# Exploring a nanobody's interface with a Rothia Lrp/AsnC regulator

The target is an Lrp/AsnC family transcriptional regulator from Rothia, or possibly one domain of it: MPHLTSAENQLLTALRKNARATVSSLATQLGVTRATITHMMSRLESRGIILGYTVRVSDEEINKSMRAVAMLEVDNHATRYAVQQLRLMPEVEEIHTTNGVWDLVAHIRCSSLSDFDAVLQKIAAVKGISNSQTSILLTQVGP

The starting binder is a nanobody (VHH) of 112 residues: EVQLVESGGGLVQAGGSLRLSCVASGITIRNDLLAWYRQPPGNERDWVATIFLDRAEYADSVKGRFTVSRDNAKNTLYLQMNSLEPEDTATYYCWDPSRLIWGQGTLVTVSS

A model of the two together, with the target as the first chain:
């Protein structure tokens, strides 16, 4: 991240490890005052460097949903249209452009096998999508 | 080249049974999500069954009569169809939604 001080990077690293770290513990860890930590956090938030805070929740405990990653090949000049159509699908959580033989990576979440098959058929029907390979995420093997 | 090839269709009397096969080549279908669809004459394709790992889901019209299964060693998806009815008459297709691949279909005709 260009334009971040060493202290700002250290604060971000500490928050990535524990977003619930107290201002006091951060101040001790970084060797600064609590006021300095509070000001740094506020500034990183106002600059849009810290976009927000969230929780990770186990799929087995909350949703029992299926997640998948779809690699999509898109015809020349069709990427904008394809992305627009994919964003209309609530099952599609994220879309990235990528390099190589695939043009888009889409993250999909569904609650049943038939819903998952249905969303993949909707993706296949999008004009300009010429090829796909989707991998269902099975067991989480690490945090 | 990746292909799905169905076989096992034919003419059968109402109340009879058939087992359809879908052999995959160019890919290994171990642990894949795979499905059966059917297209009755003059109609659109209808979902029949989907299998993923050891889970299977069925259309209401075939529950209790049809069973989807997979033999990973033979790289083959099966559809066991029992208690066949004239309404089951259709071309049956194997579908790999992960790769967007349809088979060519196999015709099942159920006579009364």
């Amino acid at each position: 991240m260009p334009h971040l001080t060493s202290a700002e990077n250290q604060l971000l690293t500490a928050l990535r490890k524990n977003a619930r770290a107290t201002v006091s513990s951060l101040a001790t860890q970084l060797g600064v005052t609590r006021a300095t930590i509070t000001h740094m956090m506020s500034r990183l938030e106002s600059r849009g460097i810290i976009l927000g805070y969230t929780v990770r929740v186990s799929d087995e405990e909350i949703n029992k949903s299926m997640r998948a990653v779809a690699m999509l090949e898109v015809d020349n000049h069709a990427t904008r249209y394809a992305v627009q159509q994919l964003r209309l699908m609530p099952e599609v959580e994220e879309i990235h452009t990528t390099n190589g033989v695939w043009d888009l990576v889409a993250h999909i979440r569904c609650s049943s096998l038939s819903d998952f098959d249905a969303v993949l058929q909707k993706i296949a029907a999008v004009k300009g999508i010429s090829n796909s390979q989707t991998s269902i995420l099975l067991t989480q093997v690490g945090p | 080249e990746v292909q799905l090839v169905e076989s096992g269709g034919g003419l059968v009397q109402a109340g009879g049974s058939l087992r359809l096969s879908c052999v995959a080549s160019g890919i290994t279908i171990r642990n894949d999500l795979l499905a059966w669809y059917r297209q009755p004459p003059g109609n659109e394709r209808d979902w029949v069954a989907t299998i993923f790992l050891d889970r299977a889901e069925y259309a209401d019209s075939v529950k209790g009569r049809f069973t989807v299964s997979r033999d990973n060693a033979k790289n083959t998806l099966y559809l066991q169809m029992n208690s066949l009815e004239p309404e089951d008459t259709a071309t049956y297709y194997c579908w790999d939604p992960s790769r967007l691949i349809w088979g060519q279909g196999t015709l099942v005709t159920v006579s009364s």

Residues are numbered sequentially along each chain, without an antibody numbering scheme. All structures and binding outcomes here are computed predictions, not laboratory measurements.

The site combines a helical stretch of the target, from L113 to A124, with a strand running from N131 to I136. Target L113, F116, I136 and L138 offer a hydrophobic surface, which binder L33 and F52 cover between them. On the helix, target D117 forms hydrogen bonds with binder Y37 and W95. The binder's CDR3 loop meets the strand, pairing the backbone of S98 with that of target T134, while binder L100 rests against target A124 and S132.

## Trial 1: E57F/L100Y

With E57F/L100Y, the nanobody is predicted to bind far more loosely than the starting design. Binder E57 originally hydrogen-bonds to target S114 and the backbone of L113 and S114, which a phenylalanine side chain cannot do. The variant has no reliable modelled placement, so that loss cannot be separated from the effect of a larger side chain at position 100.

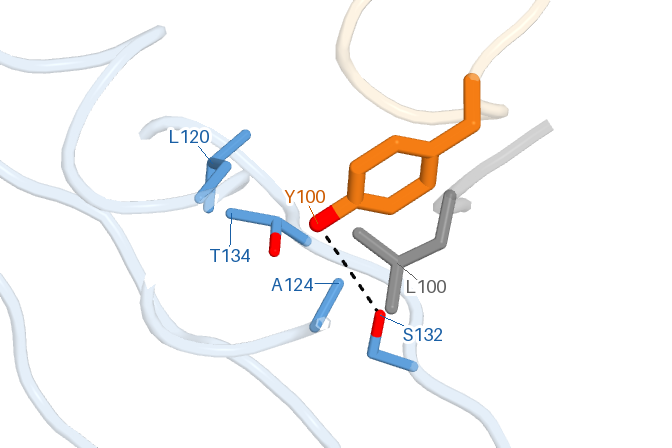
L100Y near target L120, A124, S132 and T134, with the old side chain in gray, the new one in orange and target residues in blue. Throughout, dashed lines are the polar contacts of just the one model drawn; only those that persist from model to model count as bonds in the text.

## Trial 2: R99K

Judged against the starting design, the R99K variant's predicted hold is neither firmer nor looser. Arginine only grazes target N131 and S132, and lysine is similarly peripheral, also brushing Q133. Binder L53 gains contact with target L138, to little effect. A tie does not displace the best design so far, so R99 stays.

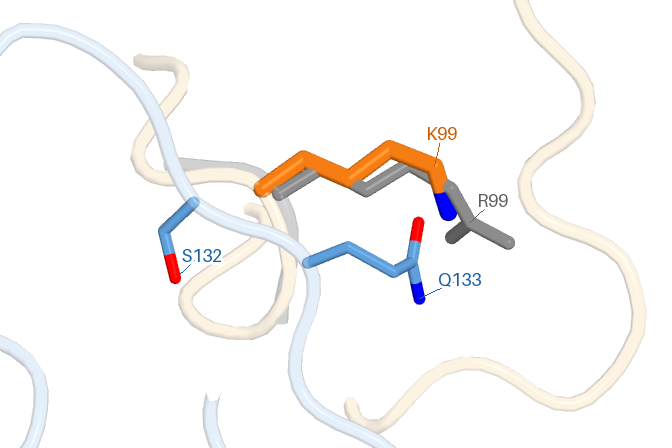
R99K beside target S132 and Q133.

## Trial 3: R55Y

R55Y is expected to disfavour interaction with the target. In CDR2, arginine lies against target L113, whereas tyrosine scarcely reaches it. A flexible chain may follow this surface more easily than a rigid ring can.

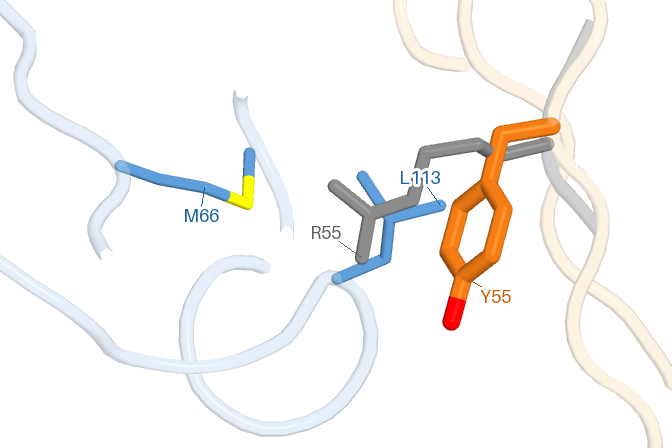
R55Y with target M66 and L113.

## Trial 4: F52L

Predicted affinity after F52L is about unchanged. Leucine keeps this CDR2 position's contacts with target L113, I136 and L138 but gives up M66. Elsewhere, binder L53 gains contact with target L138, and binder E57 loses its hydrogen bond to target S114. The smaller hydrophobic side chain seems adequate, but it is not carried forward.

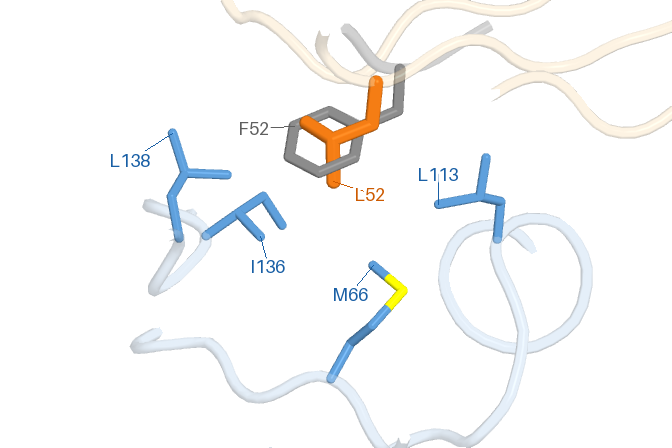
F52L among target M66, L113, I136 and L138.

## Trial 5: F52Y/L100F

The change F52Y/L100F leaves the modelled hold neither tighter nor looser. Binder Y52 keeps the partners that phenylalanine had. F100 retains target A124 and S132 and adds L72, I123 and N131, while binder T50 gains a hydrogen bond to target D117. Extra contacts do not guarantee a gain, and the starting sequence remains the best design so far.

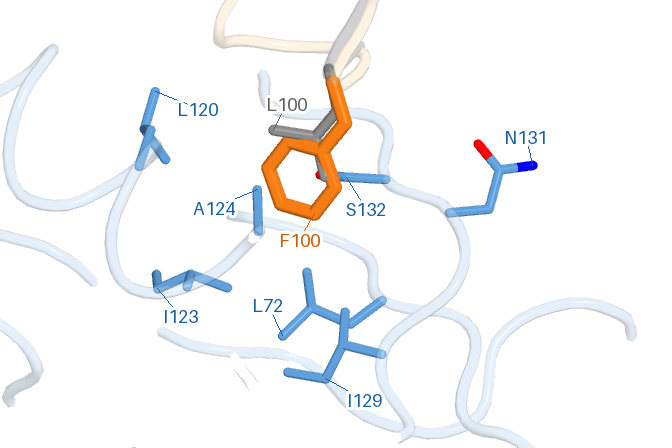
L100F with target L72, L120, I123, A124, I129, N131 and S132.

## Trial 6: S98L

When S98L is introduced, predicted binding improves. Serine's side-chain hydrogen bond to the backbone of target T134 goes, but the bond between the two backbones survives. Leucine now lies against target F116 and I136 as well as T134, and binder N31 gains contact with target L138.

The likely benefit is that leucine covers hydrophobic surface beyond serine's reach while leaving the backbone pairing intact. The S98L variant becomes the best design so far.

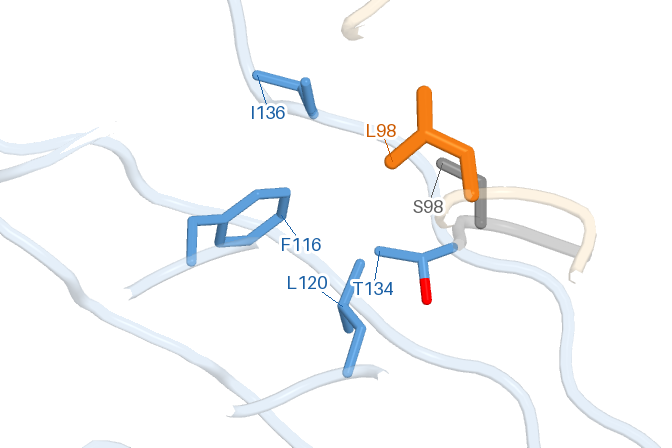
S98L with target F116, L120, T134 and I136.

## Trial 7: F52N/R55K

With F52N/R55K, the nanobody is predicted to bind far more loosely than the S98L design. In that design, F52 covers target M66, L113, I136 and L138, while R55 touches L113 and hydrogen-bonds to the backbone of target K64 and S111. Polar asparagine probably suits this patch poorly, and lysine may not reproduce arginine's bonds. The variant cannot be placed with confidence, however, and neither substitution can be singled out.

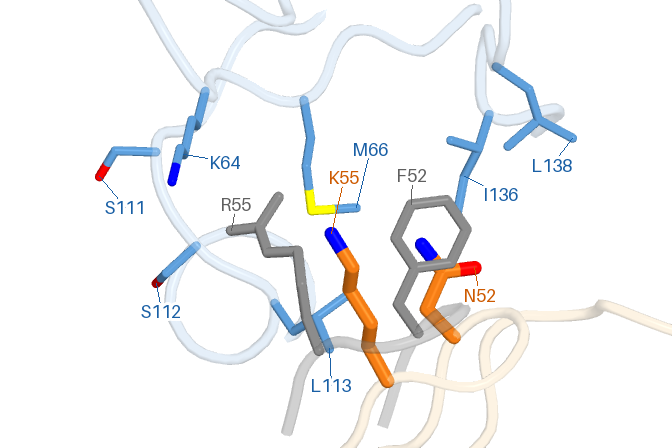
F52N/R55K with target K64, M66, S111, S112, L113, I136 and L138.

## Trial 8: N31W

Against the best design so far, the N31W variant's computed hold is about the same. Asparagine in CDR1 rests on target L138, but the much larger tryptophan only skims it, and binder P97 loses contact with target L120. The added bulk appears to find no useful surface.

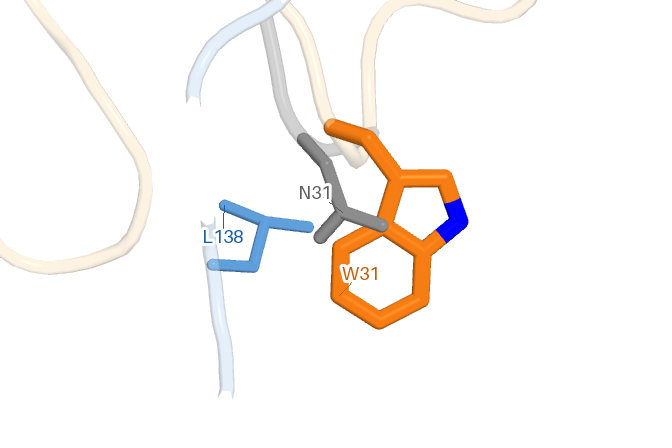
N31W beside target L138.

## Trial 9: F52I

Under F52I, interaction with the target is predicted to be strongly disfavoured. Isoleucine still meets target M66, L113, I136 and L138. Binder L53 replaces N31 against target L138, and binder E57 loses its hydrogen bond to target S114.

These contacts do not explain so large a drop, since F52L loses the same bond without a penalty. Isoleucine's branching next to the backbone may fit badly, although the two trials also differ in whether S98L is present.

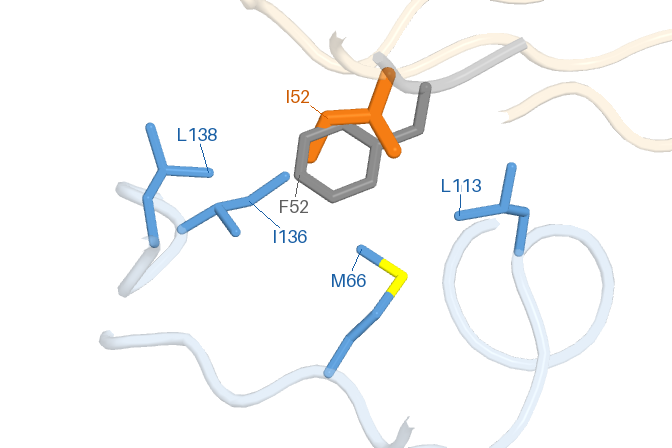
F52I among target M66, L113, I136 and L138.

## Trial 10: L53F/L100F

Computed affinity after L53F/L100F is essentially unchanged. F53 settles on target L138, which leucine only brushed, and F100 extends into a pocket lined by target L72, L120, I123 and I129. Binder Y37 and W102 gain packing against target Q121, and binder L98 adds a backbone hydrogen bond to target S132. Perhaps offsetting these gains, L98 loses target F116 and binder N31 loses target L138. The pair is not kept.

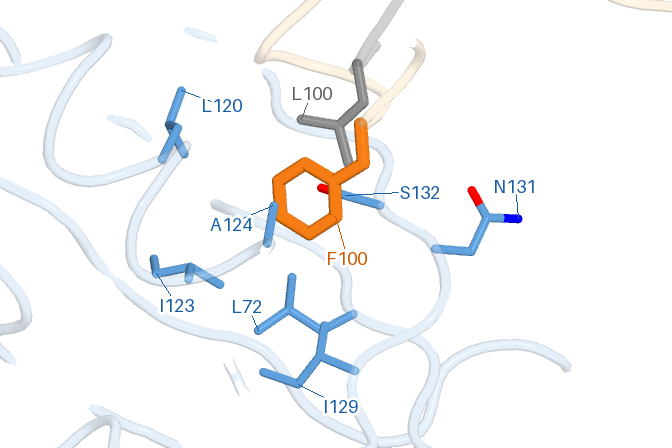
L100F surrounded by target L72, L120, I123, A124, I129, N131 and S132.

## Trial 11: R55P/P97D

The change R55P/P97D makes the predicted hold far looser, and no dependable bound arrangement emerges. Proline at position 55 cannot supply arginine's hydrogen bonds to target K64 and S111, and it restricts the loop's backbone. Binder P97 normally sits against target D117 and L120, so aspartate there could bring like charges together. Either substitution, or both, may be responsible.

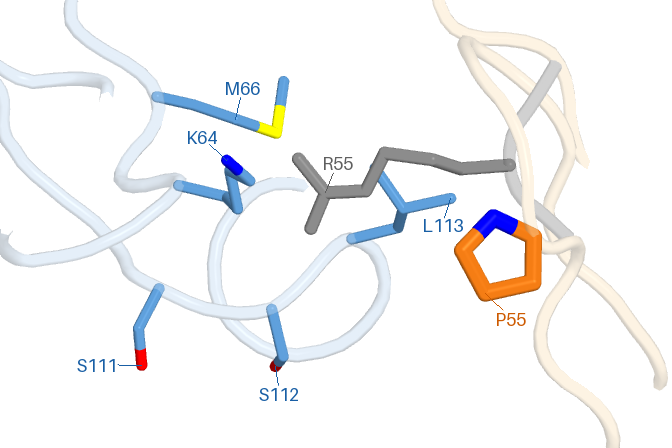
R55P, with the variant laid onto the earlier design's pose, near target K64, M66, S111, S112 and L113.

## Trial 12: L100G

When L100G is introduced into the best design so far, predicted binding weakens. Leucine rests on target A124 and S132, whereas glycine makes only a glancing contact with S132. Binder L98 also loses target F116, and binder N31 loses target L138. A side chain here probably helps both to cover the surface and to steady CDR3.

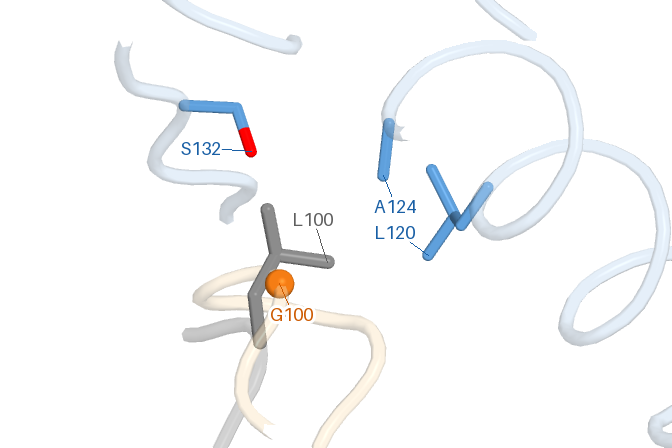
L100G near target L120, A124 and S132.

## Trial 13: T50R/L100F

With T50R/L100F, the nanobody is predicted to bind more tightly. Where threonine touched only target L113, R50 also reaches S114 and forms a salt bridge with D117, giving that acidic residue a positive partner. F100 keeps target A124 and S132 and adds L72, L120, I123, I129 and N131.

Along the strand, the backbone of binder L98 gains hydrogen bonds to target S132 and T134, and binder R99 gains one to target Q133. Binder N31, Y37 and W47 lose packing against target L138, D117 and S114, respectively. This trial alone cannot divide the credit. Both substitutions join S98L in the best design so far.

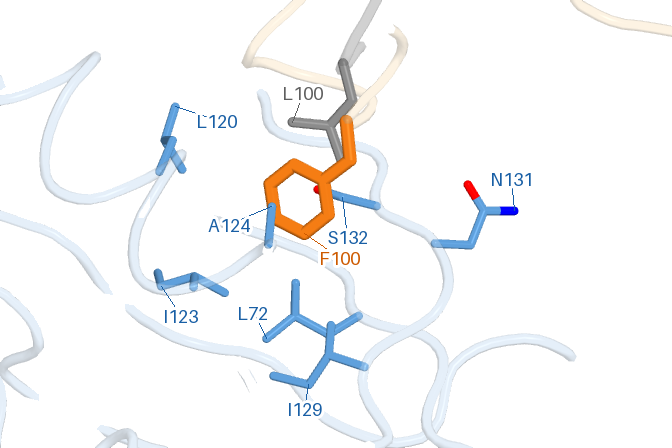
L100F amid target L72, L120, I123, A124, I129, N131 and S132.

## Trial 14: E57R/L98I

Judged against this new design, the E57R/L98I variant's predicted hold is far looser, and its position on the target is uncertain. Binder E57 rests on target L113, and reversing its charge might cause repulsion in a CDR2 that already carries R50 and R55. Isoleucine at position 98 might disturb the hydrogen bonds to target S132 and T134, or the packing on I136. Neither idea is tested separately.

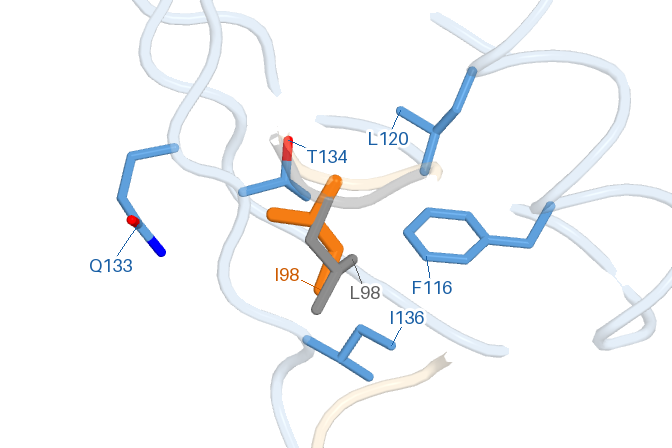
L98I, with the variant laid onto the earlier design's pose, near target F116, L120, Q133, T134 and I136.

## Trial 15: R50T

R50T is expected to strongly disfavour interaction with the target. Threonine keeps target L113 but loses S114 and the salt bridge to D117. Binder Y37 and W47 recover packing on the helix, while binder R99 loses its bond to target Q133 and F100 loses target I129.

This reversion isolates position 50. Arginine matters greatly when F100 is present, plausibly through its charge pairing, and it stays.

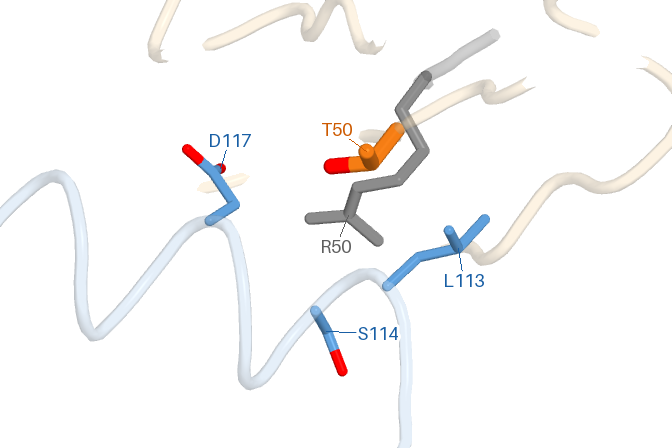
R50T with target L113, S114 and D117.

## Trial 16: L33Y/P97A

Predicted affinity after L33Y/P97A is about unchanged. In CDR1, Y33 keeps leucine's contacts with target L113 and F116 and adds packing and a hydrogen bond to D117. Binder A97 touches target L120 just as proline does. Target D117 already has several partners, so another may add little, or the substitutions may offset each other. The pair is not kept.

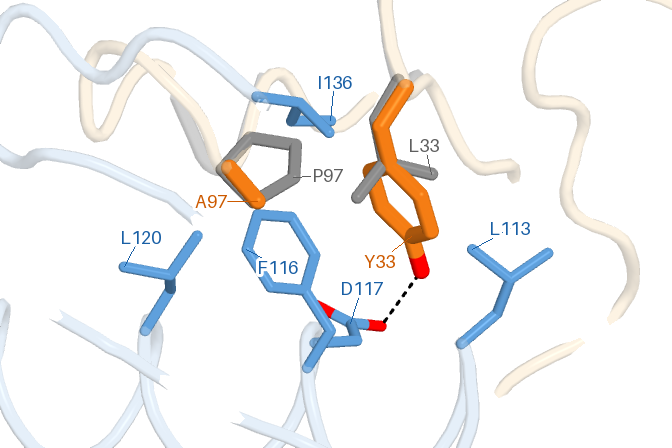
L33Y/P97A with target L113, F116, D117, L120 and I136.

## The final design and what the target wants

The best design overall comes from trial 13 and carries T50R/S98L/L100F: EVQLVESGGGLVQAGGSLRLSCVASGITIRNDLLAWYRQPPGNERDWVARIFLDRAEYADSVKGRFTVSRDNAKNTLYLQMNSLEPEDTATYYCWDPLRFIWGQGTLVTVSS

It is predicted to bind far better than the starting design, and its interface is modelled with confidence.

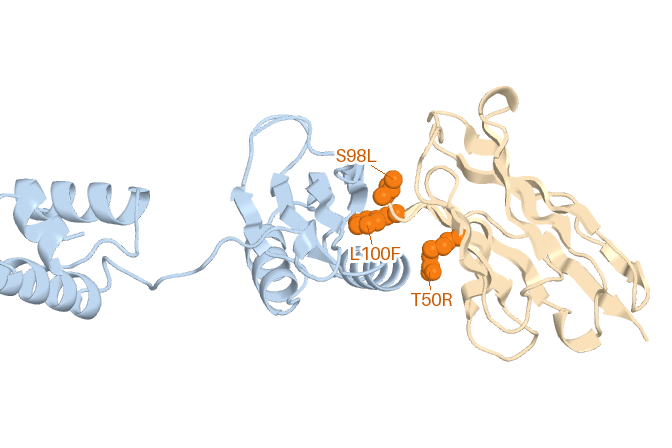
The whole final complex, with the target in pale blue, the binder in pale orange and side chains that differ from the start as orange spheres.

On the helix, the predictions favour arginine at binder position 50 to pair with target D117, alongside hydrogen bonds from binder Y37 and W95. On the strand, they favour leucine at binder position 98, which combines backbone pairing to target T134 with hydrophobic contact to I136.

Binder position 100 appears to need a sizeable hydrophobic side chain. Glycine does worse than leucine, while phenylalanine reaches the pocket around target L72, I123 and I129, though no trial shows a gain from it alone. At binder position 52, over target L113, I136 and L138, phenylalanine serves well, and leucine and tyrosine seem tolerated in the designs where they are tried.

The predictions argue against isoleucine at binder position 52, tyrosine at 55 and a return to threonine at 50. They also disfavour E57F/L100Y, F52N/R55K, R55P/P97D and E57R/L98I, each judged only as a pair. Overall, they favour a binder that matches the helix's charge, pairs with the strand and fits the neighbouring hydrophobic surface, over one that simply adds contacts.